# Tuning an antibody against a DUF1330 protein from Novosphingobium

The starting design was an antibody Fv, a pair of heavy-chain and light-chain variable domains, set against a DUF1330 domain-containing protein from Novosphingobium. All structures and binding outcomes here were computed, and none was measured.

Target sequence: MTDTPKGYVVAEVDVHDAEGFAAYRAAVPAVIAQFGGRYVVRGGAITGVEGGAPTGRIVIVEFPSKAQAEAFVNSAEYAPVAAIRQRTSSSRLFVVEGVEG

Starting design: VH: EVQLLESGGGLVQPGGSLRLSCAASGFTFSEFKFSWVRQAPGKGLEWVSTILPDGSLKYDAESVKGRFTISRDNSKNTLYLQMNSLRAEDTAVYYCAKQGVGSDDDDEDDKEHPWGQGTLVTVSS VL: QSALTQPRSVSGSPGQSVTISCTGTRSIVGILNLASWYQQHPGKAPKVIIYDATKRASGVPDRFSGSKSGNTASLTISGLQAEDEADYYCSAYKFLKMLFGGGTKVTVL

The predicted pose of the binder on its target:
Amino acid sequence: MTDTPKGYVVAEVDVHDAEGFAAYRAAVPAVIAQFGGRYVVRGGAITGVEGGAPTGRIVIVEFPSKAQAEAFVNSAEYAPVAAIRQRTSSSRLFVVEGVEG
Amino acid sequence: EVQLLESGGGLVQPGGSLRLSCAASGFTFSEFKFSWVRQAPGKGLEWVSTILPDGSLKYDAESVKGRFTISRDNSKNTLYLQMNSLRAEDTAVYYCAKQGVGSDDDDEDDKEHPWGQGTLVTVSS
Amino acid sequence: QSALTQPRSVSGSPGQSVTISCTGTRSIVGILNLASWYQQHPGKAPKVIIYDATKRASGVPDRFSGSKSGNTASLTISGLQAEDEADYYCSAYKFLKMLFGGGTKVTVL
């Protein structure tokens, strides 16, 4: 028996305005939680193994489904918070579906 | 020692104004969002307003929207609440509260969520 | 009306355990993942005792524990002591808005 596969927001974030990025860090957890998200990686230490390690911090947020992760990234609540990230960092951000449980 | 200290409360007539201040020490003020929370005599806690670390976004409770303005001065480690058009139902002890940013688990400053001791605002005719 | 529902009071004898529930009034996935619990003694400011649903604040005894299941957060006080008699509030965030429960009076018999 399997539940709906989880959805993951994966981000590589190269911060260039640390003071401004603090506002993003302060605002985004509540929006994530509102959409049922849970941090599984939040800027943890990175060990490069092959192909070059990311230069920025890595963030991975788990949601109850890919649809819920998409709802988060497209939400009216996230939009002004996303703008803070966009002006304070260079980032890649995408949603990926996990395996069935 | 992490501390928050509110000031500026007092007795004011309906329609009047007050400005509350909250002085912070013992942590990097500019990293955190702050809220004002009030408590009317004998009542529970009621959120008033929240402001992000750089002031870029702020959000007010519907009951105070348009009348109260939260602000901060990061160079002075101080949070403010400008209260205009005061009403009897605004009578309360006003607390400032440091909110966590949800950073990595080992950030010691994020583990402390102090509230000040409060400042009393009484709106009475 | 509070968006978070708590019982008005709970009581227990010294050494017993009490549990306070905090339930959201709307079906919102994850709202309580960032729940906080505050203790307030009469005439004093609230003090955070649990944050992020399960983490104890600095200096809080381990007899205080937080948990979350579905749309309900719970605070458990084990080994109840006289100084635990206070009002307890839960809170959660919806964007920048803080939501508070109505508070629960804990009485130590």
């Amino acid at each position: 028996m399997t539940d709906t596969p989880k959805g993951y927001v994966v981000a590589e974030v190269d911060v260039h305005d640390a003071e401004g990025f603090a506002a993003y860090r302060a605002a985004v957890p509540a929006v994530i939680a509102q959409f049922g998200g849970r941090y599984v990686v939040r800027g943890g230490a990175i060990t490069g193994v092959e192909g070059g390690a990311p230069t920025g911090r890595i963030v991975i947020v788990e949601f109850p489904s890919k649809a819920q992760a998409e709802a988060f990234v497209n939400s009216a609540e996230y939009a002004p918070v996303a703008a803070i990230r966009q002006r304070t960092s260079s980032s890649r951000l995408f949603v990926v579906e996990g395996v069935e449980g | 020692e992490v501390q928050l200290l509110e000031s500026g409360g007092g007795l004011v007539q309906p329609g009047g104004s007050l400005r509350l201040s909250c002085a912070a020490s013992g942590f990097t003020f500019s990293e955190f969002k702050f809220s004002w929370v009030r408590q009317a005599p004998g009542k529970g806690l009621e959120w008033v307003s929240t402001i992000l670390p750089d002031g870029s976004l702020k959000y007010d409770a519907e009951s105070v929207k348009g009348r109260f303005t939260i602000s901060r001065d990061n160079s002075k480690n101080t949070l403010y609440l400008q209260m205009n058009s005061l009403r009897a139902e605004d009578t309360a002890v006003y607390y400032c509260a440091k909110q966590g940013v949800g950073s990595d688990d080992d950030d010691e400053d994020d583990k402390e969520h102090p509230w000040g001791q409060g400042t009393l605002v009484t709106v009475s005719s | 009306q509070s968006a978070l529902t708590q019982p008005r009071s709970v009581s227990g004898s010294p050494g017993q355990s009490v549990t306070i529930s905090c339930t959201g009034t709307r079906s919102i996935v994850g709202i309580l993942n960032l729940a906080s619990w505050y203790q307030q003694h009469p005439g004093k400011a609230p003090k955070v005792i649990i944050y992020d649903a399960t983490k104890r604040a600095s200096g809080v005894p381990d007899r205080f524990s937080g948990s979350k299941s579905g749309n309900t957060a719970s605070l458990t006080i084990s080994g109840l002591q006289a100084e635990d008699e206070a009002d307890y509030y839960c809170s959660a965030y919806k964007f920048l808005k803080m939501l508070f429960g109505g508070g629960t009076k804990v009485t130590v018999l």

Residues are numbered sequentially along each chain, without a standard antibody scheme.

The antibody lay along an alanine-rich helical stretch of the target. Heavy-chain Leu52 and Pro53, in CDR-H2, covered target Ala22, Ala23, Ala26 and Ala27, while heavy-chain Lys33 hydrogen-bonded to the backbone of Ala26. In CDR-H3, Val101 rested against target Arg25 and Ala26, and its backbone and that of Gly102 hydrogen-bonded to target Arg42, on a strand.

Farther along, light-chain Ile28, Val29 and Leu34, in CDR-L1, met target Pro29 and the run from Ala33 to Gly36. Light-chain Phe95, in CDR-L3, reached target Val31 and Val81. Each mutant was built on and compared with the baseline, the best design up to that point.

## Heavy-chain Pro53 to Leu, light-chain Tyr93 to Ile

This mutant ranked far worse and could not be placed reliably on the target. Pro53 had fitted against target Ala22, Ala23 and Ala26, whereas Tyr93 only grazed Ala30. Proline's compact, rigid ring may suit that shallow surface, though the swaps were not tested separately.

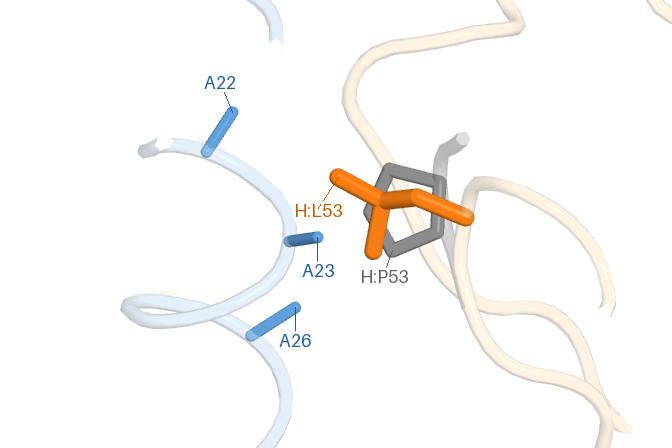
Heavy-chain Pro53 to Leu beside target Ala22, Ala23 and Ala26, with the old side chain gray, the new one orange and target residues blue. Here and below, any dashes link polar atoms that lie close in one sampled model; the discussion ignores those that don't recur across predictions.

## Light-chain Val29 to Thr and Phe95 to Leu

Computed binding hardly moved, so the baseline stayed. Thr29 lost valine's contact with target Phe35 and Gly36, including a backbone hydrogen bond, and the smaller Leu95 only skimmed Val31, Val81 and their neighbors. Heavy-chain Ser56 gained a hydrogen bond to target Arg87, perhaps offsetting those losses.

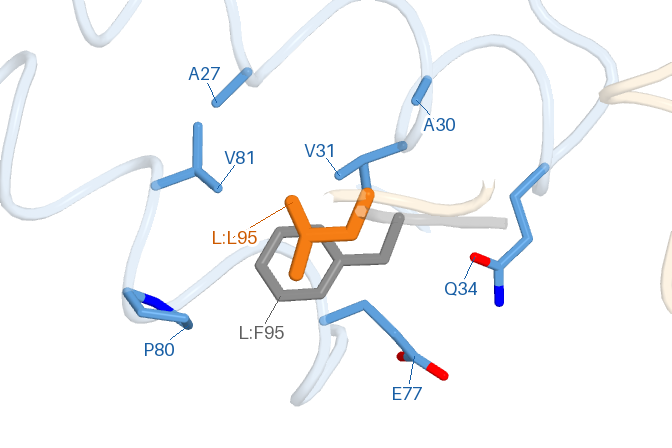
Light-chain Phe95 to Leu among target residues including Val31, Glu77 and Val81.

## Heavy-chain Lys33 to Ala and Val101 to Ile

The pair was predicted to boost binding and became the baseline. Ala33, in CDR-H1, gave up lysine's hydrogen bond and most of its contact with target Ala26. Ile101 settled against target Ala30 in place of valine's contacts, and light-chain Leu96 now met target Ala27. Removing a long, charged side chain may have let the nonpolar surfaces fit better, but neither swap can be credited alone.

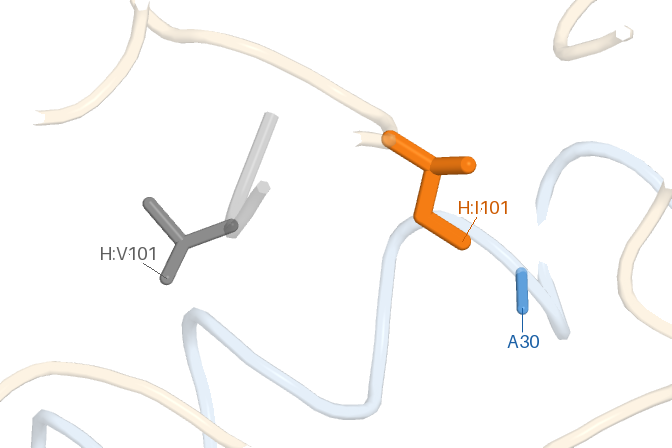
Heavy-chain Val101 to Ile beside target Ala30, with the old binder laid onto the new pose.

## Heavy-chain Gly102 to Pro, light-chain Val29 to Ala and Phe95 to Leu

This mutant ranked level with the baseline and was not kept. Pro102 preserved the backbone hydrogen bond to target Arg42 and added contact with Pro29, while light-chain Ile31 reached target Ala33. Against that, Ala29 let go of target Gly36, and Leu95 again made only faint contact. Gains and losses may have cancelled.

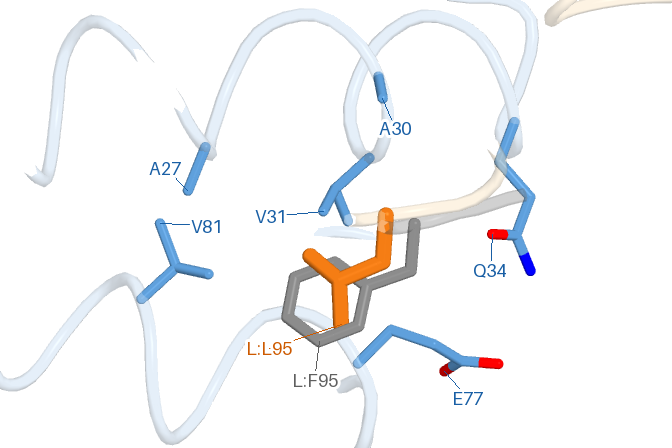
Light-chain Phe95 to Leu near target Ala27, Val31, Glu77 and Val81.

## Heavy-chain Leu57 to Met and Gly102 to Ile

Predicted binding was essentially unchanged, as was the baseline. Met57 covered target Pro80 as leucine had, and Ile102 leaned on target Arg42 while keeping the backbone bond. Heavy-chain Ser103 gained contacts with target Arg25 and Arg57, and heavy-chain Asp105 formed a salt bridge with Arg42. These additions brought no clear benefit, a reminder that more contacts need not mean a better design.

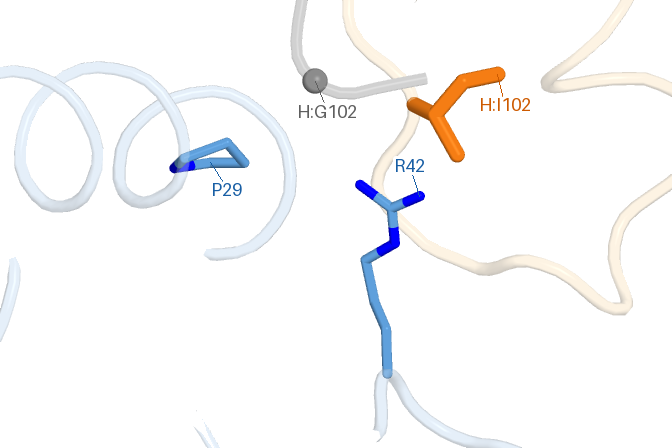
Heavy-chain Gly102 to Ile beside target Pro29 and Arg42.

## Heavy-chain Ile101 to Leu, light-chain Asn33 to Leu

The mutant underperformed in silico. Leu101 only brushed target Ala30, where isoleucine had sat firmly, and light-chain position 33 stayed marginal to target Gly37. Isoleucine branches closer to the backbone than leucine does, so shape may matter here, although the light-chain swap could share the blame.

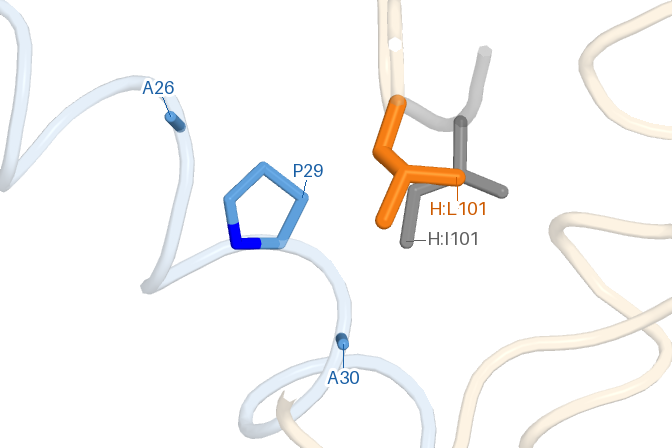
Heavy-chain Ile101 to Leu beside target Ala26, Pro29 and Ala30.

## Light-chain Gly30 to Val, Asn33 to Thr and Leu34 to Val

Computed binding fell sharply, and no dependable pose emerged. Leu34 had lain against target Pro29 and Ala33, while Gly30 and Asn33 were peripheral. Shortening the leucine may have removed a support, or these branched replacements may have distorted CDR-L1.

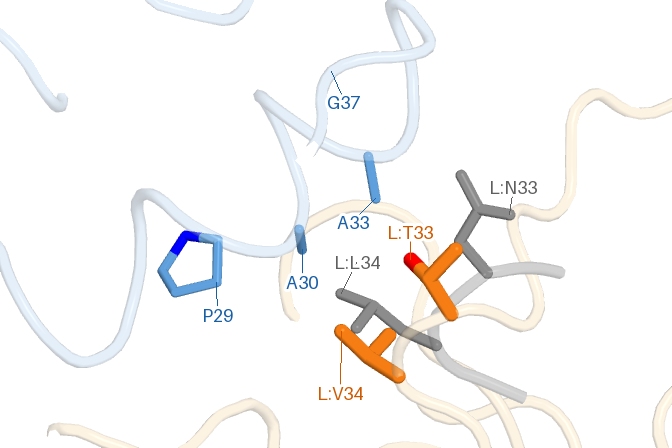
Light-chain Leu34 to Val and Asn33 to Thr near target Pro29, Ala30, Ala33 and Gly37.

## Light-chain Ile31 to Phe and Tyr93 to Trp

These swaps were predicted to diminish binding. Ile31 had rested on target Gln34, but Phe31 merely grazed Ala33. Trp93 engaged target Ala30 no more than tyrosine had. The larger rings apparently found no hollow to fill.

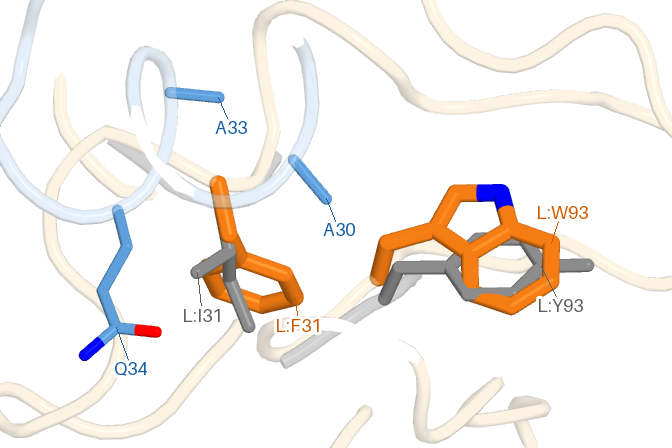
Light-chain Ile31 to Phe and Tyr93 to Trp near target Ala30, Ala33 and Gln34.

## Heavy-chain Ser56 to Met and Asp104 to Ser, light-chain Lys94 to Thr

This combination ranked far below the baseline. Neutral Ser104 could not maintain aspartate's salt bridge with target Arg25, and light-chain Leu96 lost target Ala27. Positions 56 and 94 touched the target only lightly before and after. The missing charge pair is a plausible cause, though it was not isolated.

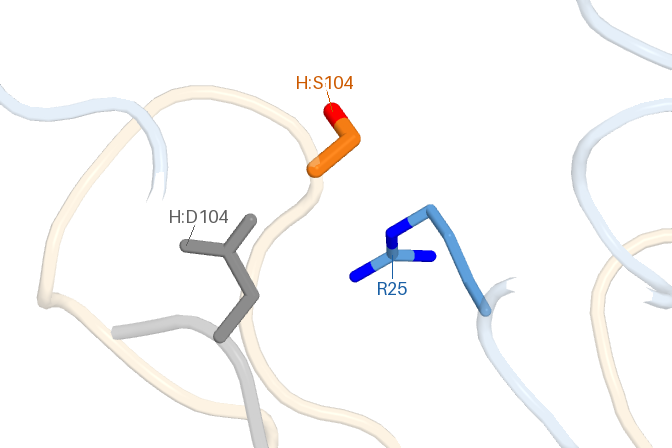
Heavy-chain Asp104 to Ser beside target Arg25, with the old binder laid onto the new pose.

## Light-chain Val29 to Arg and Phe95 to Trp

Computed binding went down. Arg29 found no lasting partner to replace target Gly36. Trp95 covered the same target Val31 and Val81 as phenylalanine, but neighboring Leu96 came away from target Ala27, possibly displaced by the extra bulk.

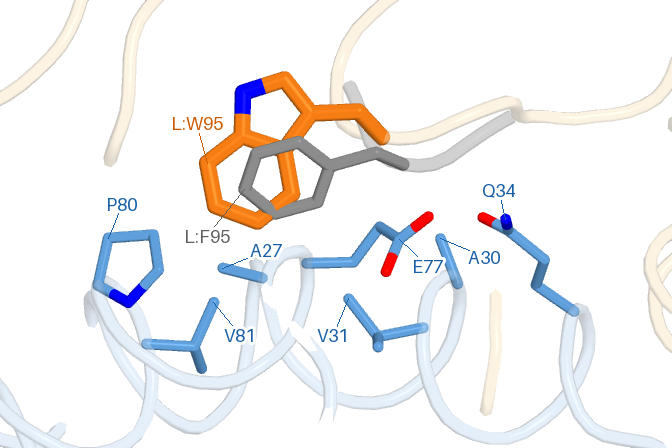
Light-chain Phe95 to Trp among target residues including Ala27, Val31 and Val81.

## Heavy-chain Ser56 to Thr, light-chain Leu34 to Met

The mutant badly underperformed in silico, leaving its pose uncertain. Ser56 had hovered near target Ala23, Ile84 and Arg87, and Leu34 had covered Pro29 and Ala33. Both swaps look conservative, but each position had already figured in a large drop, suggesting that one or both need a precise shape.

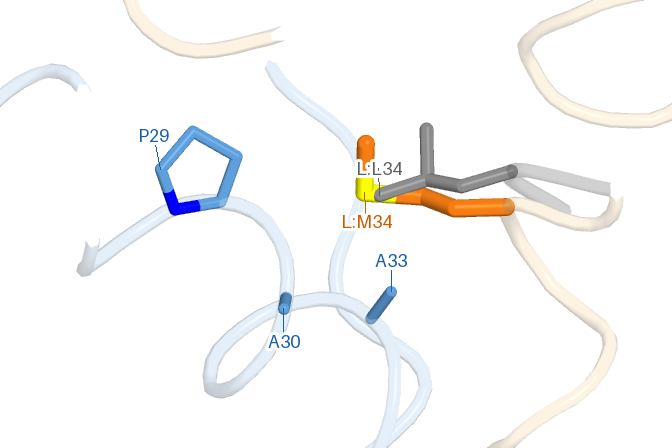
Light-chain Leu34 to Met beside target Pro29, Ala30 and Ala33.

## Heavy-chain Ala33 to Phe, light-chain Val29 to Gln

This mutant ranked worse. Phe33 restored contact with target Ala26, but heavy-chain Pro53 lost Ala22, and Gln29 failed to hold target Gly36. A large ring at heavy-chain position 33 may have propped CDR-H2 away from the helix.

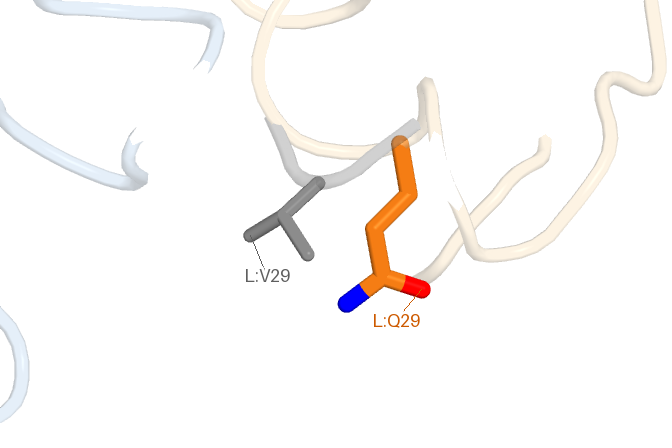
Light-chain Val29 to Gln, with the old binder laid onto the new pose and no target residue close enough to draw.

## Heavy-chain Glu31 to Arg, light-chain Phe95 to Ser

Computed binding went up, and both swaps entered the baseline. Ser95 traded the ring's contacts with target Val31 and Val81 for a backbone hydrogen bond to Gln34. Heavy-chain Asp104 also gained contact with target Arg42, and light-chain Val29 with Phe35. Arg31, replacing a glutamate that grazed target Ala22, sat near Arg25, where like charges should repel. Its contacts do not explain the gain, so a closer fit around the small serine is the more tempting inference.

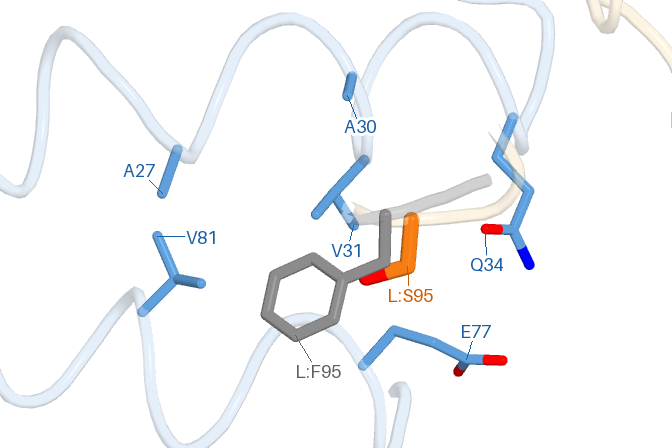
Light-chain Phe95 to Ser among target residues including Val31, Gln34 and Val81.

## Heavy-chain Pro53 to Lys, light-chain Asn33 to Ser

The pair was predicted to diminish binding greatly and gave no trustworthy pose. Long, charged lysine seems a poor substitute for proline against target Ala22, Ala23 and Ala26. Asn33 had little contact, but it may help shape CDR-L1, since every mutant that changed it ranked worse.

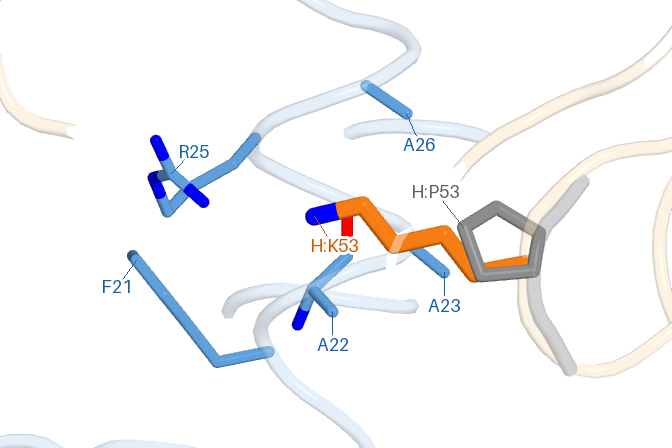
Heavy-chain Pro53 to Lys near target Ala22, Ala23 and Ala26, with the mutant laid onto the earlier design's pose.

## Light-chain Val29 to Ala and Ser95 to Gly

The mutant tied with the baseline in silico and was set aside. Ala29 lost target Phe35 and Gly36 at little apparent cost. Gly95 kept the hydrogen bond to target Gln34, showing that this modelled bond did not need serine's hydroxyl.

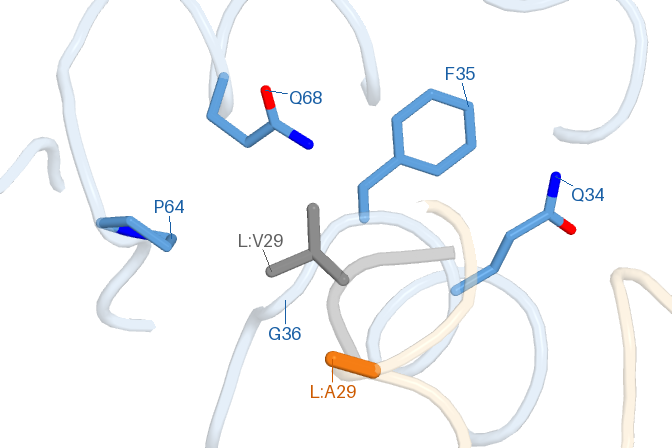
Light-chain Val29 to Ala near target Gln34, Phe35 and Gly36.

## Heavy-chain Ser56 to Tyr, light-chain Val29 to Tyr and Ser95 to Met

With these larger side chains, the design ranked worse. Tyr56 found no stable contact, Tyr29 kept only target Phe35, and Met95 exchanged the backbone bond for side-chain contact with target Gln34 and Glu77. Heavy-chain Asp54 gained target Ala23, but heavy-chain Leu52, Leu57 and Asp104 lost target Ala23, Pro80 and Arg42, respectively. The added bulk seems to have unsettled the wider interface.

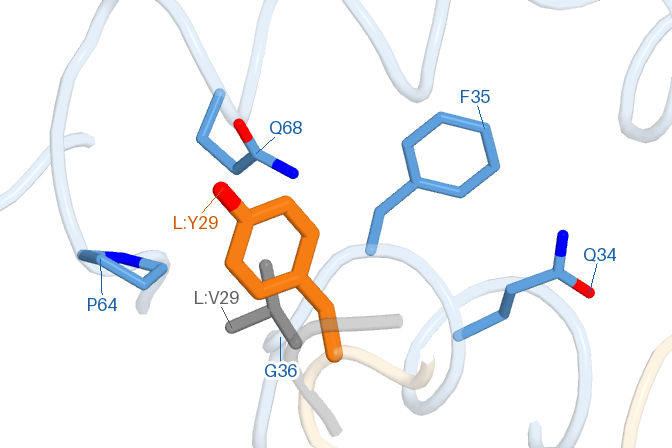
Light-chain Val29 to Tyr near target Gln34, Phe35 and Gly36.

## Heavy-chain Gly102 to Pro, light-chain Ile28 to Asp and Ile31 to Ser

This mutant outperformed the baseline in silico and replaced it. Pro102 again met target Pro29 while bonding to Arg42, and heavy-chain Ile101 gained Arg25 and Ala26, though heavy-chain Asp104 lost Arg42.

The light chain loosened: Asp28 left target Gln34, Val29 left Phe35 and Gly36, and Ser31 remained marginal. Proline may have steadied CDR-H3, but it had brought no net gain in an earlier combination, so the credit belongs to the set.

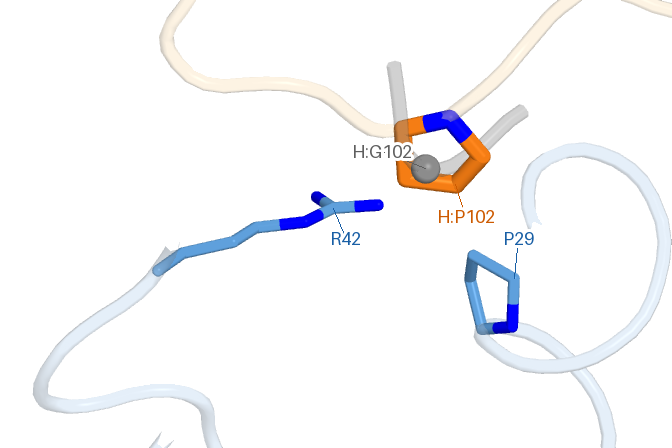
Heavy-chain Gly102 to Pro beside target Pro29 and Arg42.

## Heavy-chain Asp105 to Pro, light-chain Gly30 to Ala

Predicted binding went down. Ala30 gained contact with target Gln34, while Pro105 lost aspartate's slight touch on Arg25. CDR-H3 appeared to shift, with Ile101 moving from target Arg25 and Ala26 to Pro29, and Ser103 engaging Arg25 and Arg42. Heavy-chain Arg31 moved away from Arg25. Losing an acid near these arginines, or restricting either loop, could explain the decline.

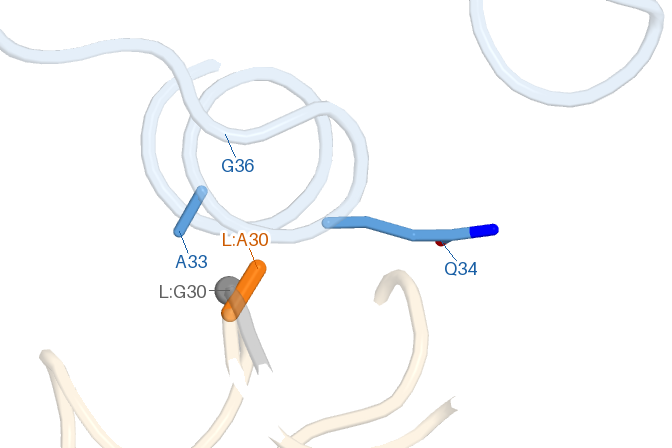
Light-chain Gly30 to Ala beside target Ala33, Gln34 and Gly36.

## The resulting design

The best design ranked far better than the start and had a confidently predicted interface. It carried heavy-chain Glu31 to Arg, Lys33 to Ala, Val101 to Ile and Gly102 to Pro, with light-chain Ile28 to Asp, Ile31 to Ser and Phe95 to Ser.

Final design: VH: EVQLLESGGGLVQPGGSLRLSCAASGFTFSRFAFSWVRQAPGKGLEWVSTILPDGSLKYDAESVKGRFTISRDNSKNTLYLQMNSLRAEDTAVYYCAKQGIPSDDDDEDDKEHPWGQGTLVTVSS VL: QSALTQPRSVSGSPGQSVTISCTGTRSDVGSLNLASWYQQHPGKAPKVIIYDATKRASGVPDRFSGSKSGNTASLTISGLQAEDEADYYCSAYKSLKMLFGGGTKVTVL

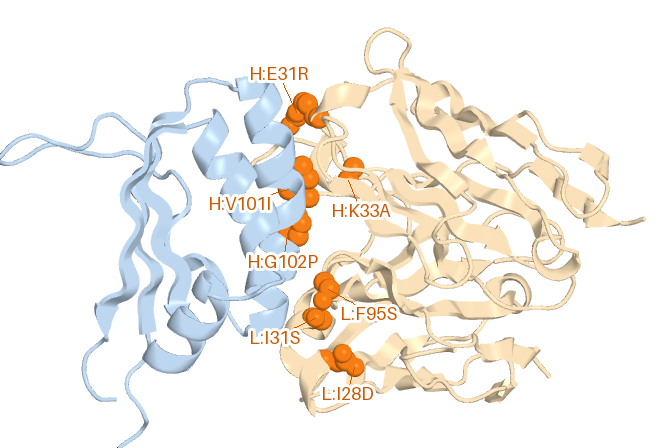
The whole final complex, with the target pale blue, the binder pale orange and side chains that differ from the start as orange spheres.

## What this target wants from a binder

The predictions favor compact nonpolar side chains along the target's alanine-rich helix. Heavy-chain Leu52, Pro53, Ile101 and Pro102, with light-chain Leu34 and Leu96, covered the stretch from target Ala22 to Ala33. Heavy-chain Leu57 extended this cover to target Pro80 and Ile84.

Around that core, they favor acids and hydrogen-bond partners facing the target's arginines. In the final model, heavy-chain Asp110 paired with target Arg25, heavy-chain Asp54 and Ser56 met Arg87, and the Pro102 backbone bonded to Arg42. Small residues suited heavy-chain position 33 and light-chain position 95, whose backbone reached target Gln34.

The predictions argue against bulky residues at those two positions or at light-chain position 29. They also discourage replacing heavy-chain Pro53, Ser56, Asp104 or Asp105, or light-chain Gly30, Asn33 or Leu34. Because every mutant combined swaps, these preferences are inferences about individual positions, but overall a close fit was favored over added bulk.